A histidine flanked by charged side chains on a helix marked the middle of this site. The target was a phosphotyrosine protein phosphatase I domain-containing protein from Alteromonadales, and the binder was an antibody Fv.

Target: MNILFLCTANIQRSKTAEELFRAANKKHQYKSAGLSSKYVQKANSTLCNEEMLKWADRIYVFEQQHIDRIKEHTGDVYLPKITNLNIPDNYQYFQRELVLLLFEGTSLFH

Starting Fv: VH: QITLKESGPTLVKPTQTLTLTCTVSGFSVALYNINWIRQPPGKALEWLGVIYSDGEKYYNAAFMSRLTITKDNSKNQVVLTMNNMDPVDTATYYCARLNKLPSEDNKHYWGQGTLVTVSS VL: DIQMTQSPSSLSASVGDRVTITCKASQDDIEELAWYQQKPGKAPKLLIYDVSLRATGVPDRFSGSGYGTDFTFTISSLQPEDIATYFCQQGDSYPFTFGQGTKLEIK

This is the structural model for those sequences.
């Protein structure tokens, strides 16, 4: 499957998730991106585009605001693919608690 | 080809109700959000509101008391209703799909607009 | 509401000139700043979105920059077909709001 992780800046949560599961479960293709062009440009990370949304079979976001932003721009087209992990923006890159929440919130460890 | 078309030019008297229909082709209004924007002659664009694919609506507070946006998914149409029209409401009215995420195509699609004149 | 104050209101320049238009927001942290071109009798055409990204098919001479409240639109070498009115627009919060416009003429 093609799996996409989206957060605001693509530094901590979505980048950790991509790299974690790319190593932990090689059956799938993984990408991550940010939804804010300002913070993505500051971080020199990857900006989400509609081609990524089309490419994905599953999309994981971390907060309701990420769903609201996707809905505001592309309507309901991609919402059926989206799962909200409900992981707040207060974890560092590869922080142990973030890694555990990612394994618990997804079925990708198997 | 994606098109949006507002109903033809409308002459309206003060206090009357304006009704405009946006007819959409090339995509479904059940799947995308439709905005209404107007432009008074020689003046800035004014955003009026949006109806989301799921029917949720957001209005500009300046017009909220007299503005209604509805849609009919089976006809692929979005309808603007504005009560108690005044000469200052004279403008070209547009419906538009305004996506902002990058893609291979231009993400904004505007109707050609329809001039609504409000006078006695 | 976020007010967008655009300057100048009109401007006259020669073919080949560098043209600069500014837009100021009444609120900080604007991310979804767009620039539109509008010719008489036509709907606006999107040129720049998210401050600095060109829409598909927009020539390289058009660019945008800025952060916070201060934004700049530039035409690096003015062409005859660039006669139009130009608007900024913020898309960060409802209601979406537009600058008053800059009418660009070629002398």

Numbering is sequential along each chain. Antibody residues carry VH or VL, and unlabelled residues are the target's. All structures and binding changes came from a model's assessment of each predicted interface, not from measurement.

Initially, CDR-H3 lay against that histidine, His73, and along Asn49 to Glu51. CDR-H1 and CDR-H2 covered Lys71, Glu72, Asp76 and Val77, while VL met Ser36 to Lys38 and Arg69.

## Variant 1: VH 31 and 102

VH Leu31Gly with VH Pro102Gly was predicted to destabilize the complex. The CDR-H1 leucine had rested on Val77, while the CDR-H3 proline touched Asn49 and shared a backbone hydrogen bond with Glu50. The variant could not be placed reliably. Glycine removes packing surface and loosens a loop, and either position may have suffered.

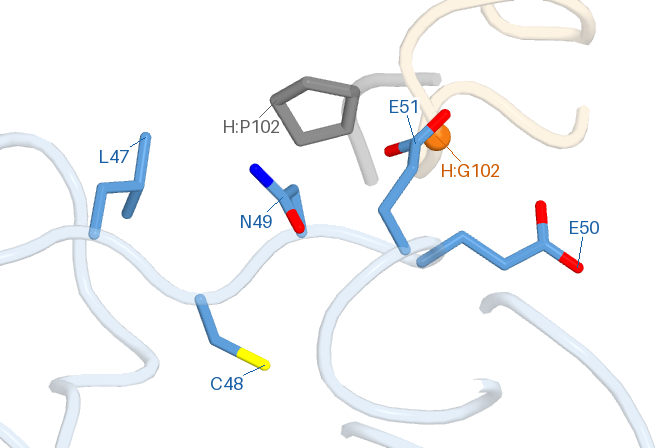
VH Pro102Gly overlaid on the parent's pose near Leu47 to Glu51, with the old side chain gray, the new residue orange and the target blue. Dashes in these pictures mark polar contacts in a single prediction; the discussion ignores those that don't recur across predictions.

## Variant 2: VL 94

Predicted binding was improved by VL Tyr94Lys. This CDR-L3 tyrosine had only grazed Glu72, whereas lysine formed a salt bridge with it, and VH Tyr52 gained a hydrogen bond to the same glutamate. A flexible, positive side chain probably suited that carboxylate better than an aromatic ring. This became the parent sequence.

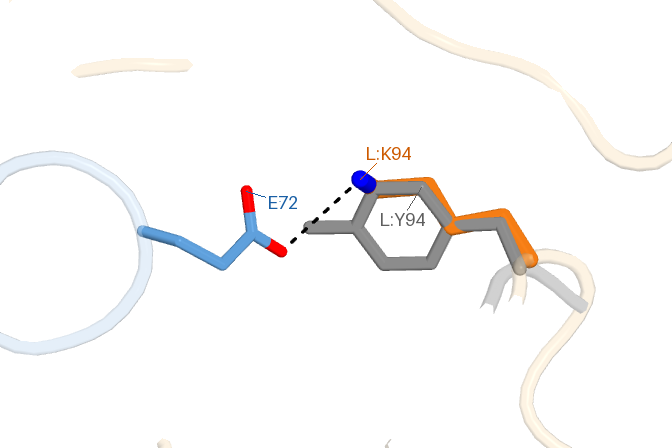
VL Tyr94Lys beside target Glu72.

## Variant 3: VH 99 and 103

Combining VH Asn99Leu and VH Ser103Tyr gave a much poorer predicted binder. Both CDR-H3 residues had made only glancing contacts, the asparagine with Glu50, His73 and Thr74, the serine with Glu50 and Glu51. No dependable pose emerged. Such light contacts hardly explained the loss, though the larger replacements may have crowded the loop.

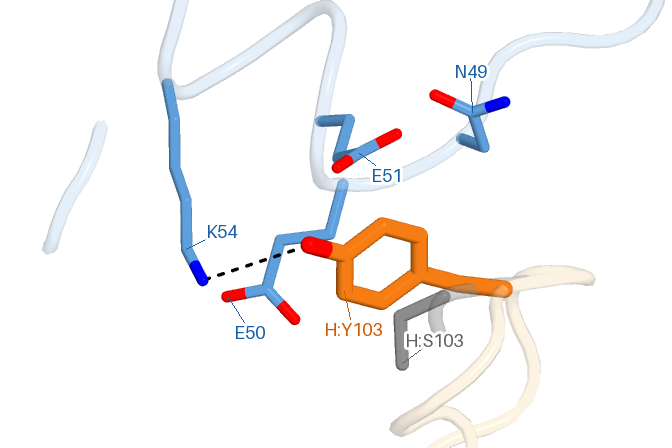
VH Ser103Tyr with target Asn49, Glu50, Glu51 and Lys54.

## Variant 4: VH 32 and 53

With VH Tyr32Asn and VH Ser53Arg, the Fv was predicted to bind far more weakly. The tyrosine had covered Thr74 and Val77, and the CDR-H2 serine had hydrogen-bonded to Asp76. Placement became uncertain. Although arginine complements aspartate in charge, its bulk, the missing aromatic ring, or both may have outweighed that attraction.

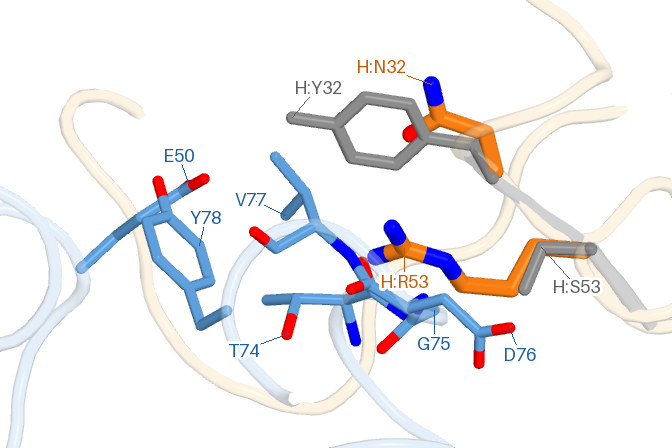
VH Tyr32Asn and Ser53Arg overlaid on the parent's pose near target Thr74 to Tyr78.

## Variant 5: VH 102 and 104

VH Pro102Tyr plus VH Glu104Lys sharply reduced predicted binding. The proline had nestled against Leu47 and Asn49, and the glutamate's backbone had hydrogen-bonded to Glu51 despite their matching charges. The new contacts could not be trusted. Any benefit from reversing the charge may have been swamped by losing the proline's compact ring.

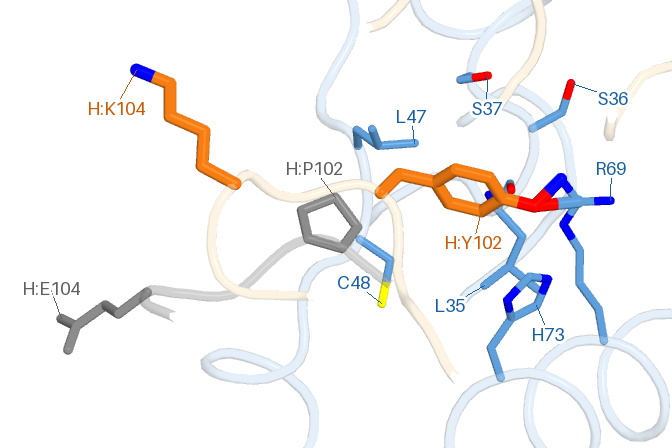
VH Pro102Tyr and Glu104Lys with target residues including Leu47, Arg69 and His73.

## Variant 6: VH 102 and VL 29

Together, VH Pro102Asp and VL Asp29Asn were predicted to destabilize the complex severely. The first put an acid where proline had sat, close to Glu50, and the second neutralized the CDR-L1 salt-bridge partner of Lys38. Both were plausible liabilities, but the model found no convincing arrangement to inspect.

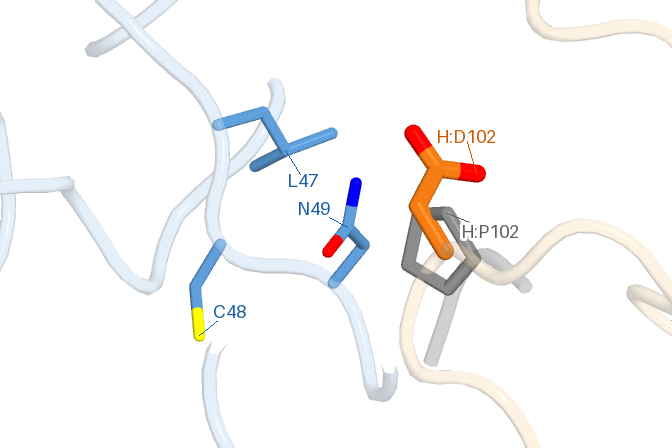
VH Pro102Asp with target Leu47, Cys48 and Asn49.

## Variant 7: VH 101 and 103

Predicted binding was greatly reduced by VH Leu101Ser with VH Ser103Lys. The leucine had leaned on His73 and Thr74, while the original serine merely brushed Glu50 and Glu51. The binding geometry was left unresolved. Adding a lysine near two acids apparently could not replace the nonpolar contact, or was itself disruptive.

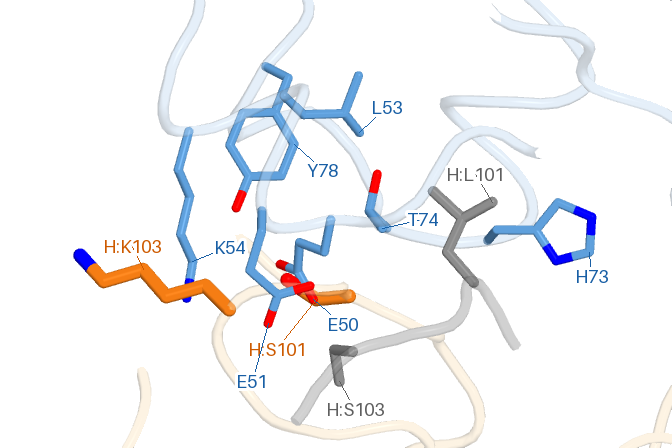
VH Leu101Ser and Ser103Lys overlaid on the parent's pose near target Glu50, Glu51, His73 and Thr74.

## Variant 8: VH 53 and 100

VH Ser53Gly with VH Lys100His was predicted to boost binding greatly. Glycine gave up the serine's hydrogen bonds to Asp76, but the neighbouring VH Asp54 backbone gained one. Histidine kept the lysine's contact with His73 and added a hydrogen bond from its own backbone. Elsewhere, VH Leu31 gained packing against Val77, VH Leu101 left His73, and VL Asp29 lost its bridge to Lys38.

Glycine may have let CDR-H2 settle around Asp76, and histidine may have fitted the centre better, but their contributions were not separated. Both were carried into the parent sequence.

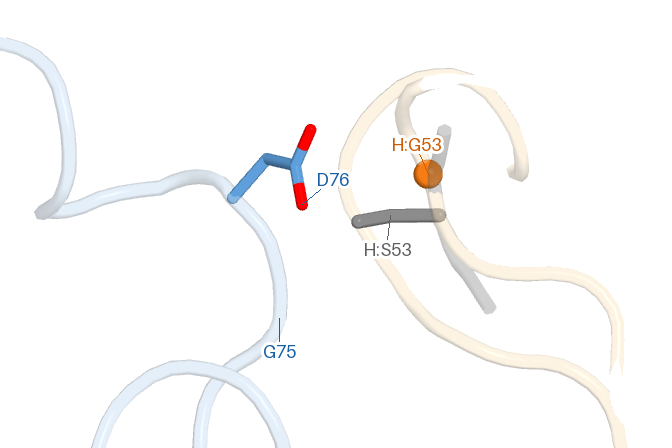
VH Ser53Gly beside target Gly75 and Asp76.

## Variant 9: VH 52 and 100

The variant carrying VH Tyr52Arg and VH His100Tyr was a poorer predicted binder. VH Tyr52 had lain across Lys71 and Glu72, hydrogen-bonding to the latter. Arginine formed a salt bridge with Glu72 but brought positive charge close to Lys71, so a neutral ring may better suit this oppositely charged pair. VH Tyr100 still touched His73, without the backbone hydrogen bond, and VL Asp50 lost a bridge to Arg69.

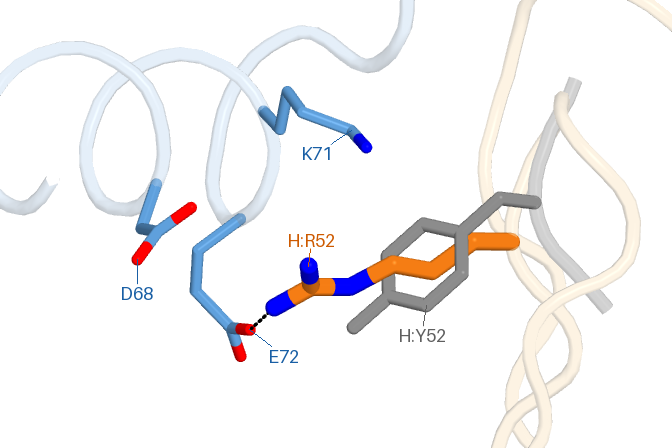
VH Tyr52Arg with target Asp68, Lys71 and Glu72.

## Variant 10: VH 101 and 104

VH Leu101Tyr and VH Glu104Arg were jointly predicted to diminish binding. Tyrosine kept the leucine's contacts with Glu50 and Thr74 but exchanged Leu53 for His73. Arginine made no lasting contact, giving up the glutamate's hold on Glu51. The larger ring may have shifted CDR-H3.

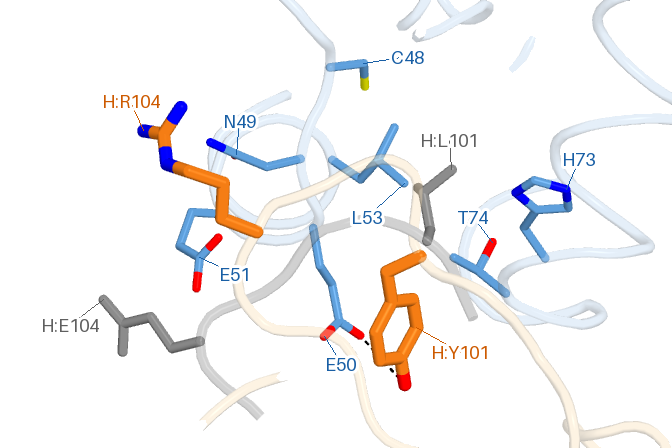
VH Leu101Tyr and Glu104Arg with target Glu50, Glu51, Leu53, His73 and Thr74.

## Variant 11: VH 33

On its own, VH Asn33Ala reduced predicted binding. The CDR-H1 asparagine had hydrogen-bonded to the backbone of Lys71 and Glu72, whereas alanine only skimmed Gly75. An amide can satisfy exposed backbone groups near a helix end and a methyl group cannot, which probably explained the loss.

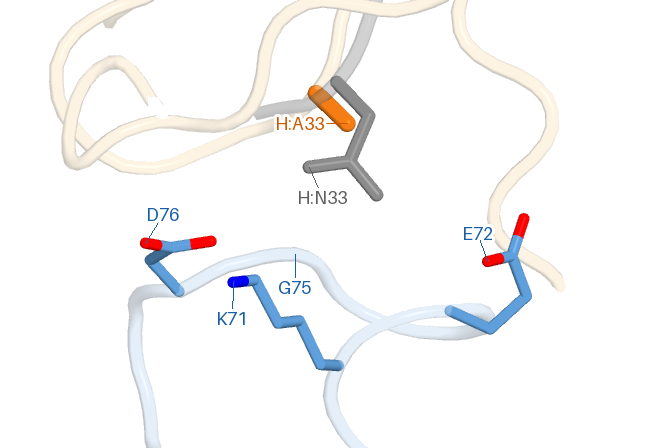
VH Asn33Ala with target Lys71, Glu72, Gly75 and Asp76.

## Variant 12: VH 100 and 104

Predicted binding was essentially unchanged by VH His100Tyr with VH Glu104Arg, and the parent sequence was kept. Tyrosine again touched His73 without the hydrogen bond. This time arginine preserved both the packing and the backbone hydrogen bond to Glu51, neither of which requires a particular charge. That cast suspicion on VH Tyr52Arg and VH Leu101Tyr in the earlier pairs, although opposing effects could have cancelled here.

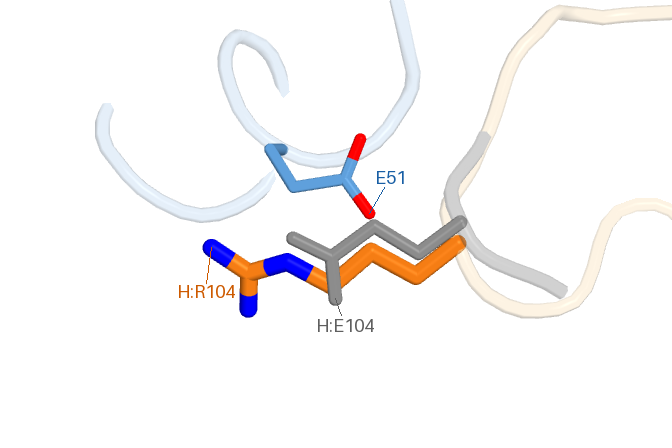
VH Glu104Arg beside target Glu51.

## Variant 13: VL 32

The VL Glu32Ser variant was predicted to bind more weakly. This CDR-L1 glutamate had formed a salt bridge with Arg69 and a hydrogen bond with His73, and serine held neither. VL Glu31 picked up Arg69 as VL Asp50 released it, but that apparently did not replace a long, acidic side chain reaching both partners.

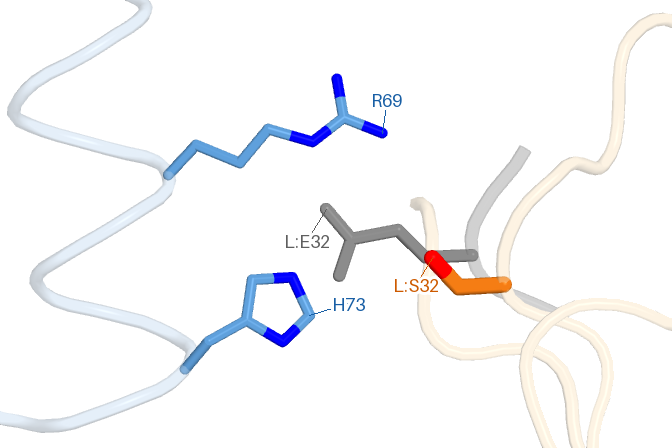
VL Glu32Ser with target Arg69 and His73.

## Variant 14: VH 102

VH Pro102Val alone was predicted to destabilize the complex. Valine retained the Asn49 contact and the backbone hydrogen bond with Glu50 but lost Leu47, and VH Glu104 stopped packing against Glu51. Since a similarly sized nonpolar residue fell short, proline's shape and backbone restraint probably mattered, consistent with the glycine, tyrosine and aspartate variants.

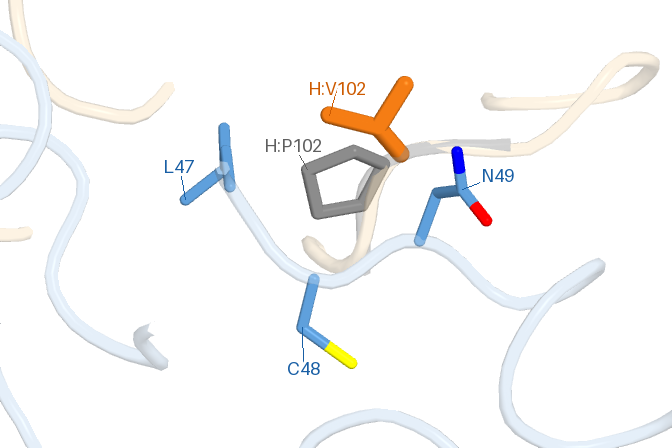
VH Pro102Val with target Leu47, Cys48 and Asn49.

## Variant 15: VH 31 and 108

With VH Leu31His and VH His108Asp, the Fv was predicted to bind more tightly. VH His31 kept the backbone hydrogen bond with Asp76 and traded packing on Val77 for packing and another hydrogen bond on Asp76. VH Asn99 gained a hydrogen bond to Glu50, and VH Leu101 moved from Leu53 to Arg69 and His73. VH Asp54 lost both its hydrogen bond and its like-charge approach to Asp76.

Neither residue at VH 108 consistently touched the target. The new histidine thus offered the more direct explanation, but an indirect effect on CDR-H3 remained possible. Both mutations were kept.

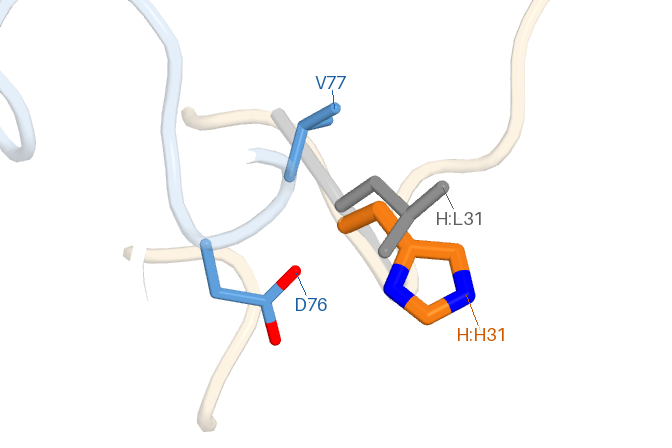
VH Leu31His beside target Asp76 and Val77.

## The resulting design

The best design combined VL Tyr94Lys with VH Leu31His, Ser53Gly, Lys100His and His108Asp. It was a far better predicted binder than the start, with a confidently modelled interface.

Final Fv: VH: QITLKESGPTLVKPTQTLTLTCTVSGFSVAHYNINWIRQPPGKALEWLGVIYGDGEKYYNAAFMSRLTITKDNSKNQVVLTMNNMDPVDTATYYCARLNHLPSEDNKDYWGQGTLVTVSS VL: DIQMTQSPSSLSASVGDRVTITCKASQDDIEELAWYQQKPGKAPKLLIYDVSLRATGVPDRFSGSGYGTDFTFTISSLQPEDIATYFCQQGDSKPFTFGQGTKLEIK

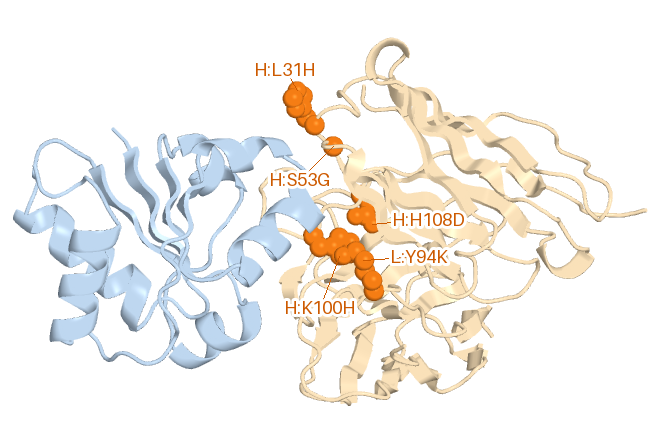
The whole final complex, with the target pale blue, the binder pale orange and side chains differing from the start as orange spheres.

The predictions favored matched partners along the helix bearing His73: lysine at VL 94 for Glu72, glutamate at VL 32 for Arg69 and His73, and asparagine at VH 33 for the backbone. They also favored proline at VH 102 against Leu47 and Asn49. Single mutations supported each of these.

Paired mutations pointed less firmly to glycine at VH 53 and histidine at VH 31 around Asp76, a ring at VH 100 against His73, tyrosines at VH 32 and 52, and leucine at VH 101. The predictions argued against replacing the proline, shortening the polar anchors, or adding bulk at VH 53 or 103. Positive charge near a target acid was not enough by itself, as no variant adding it at VH 52, 53, 103 or 104 improved predicted binding.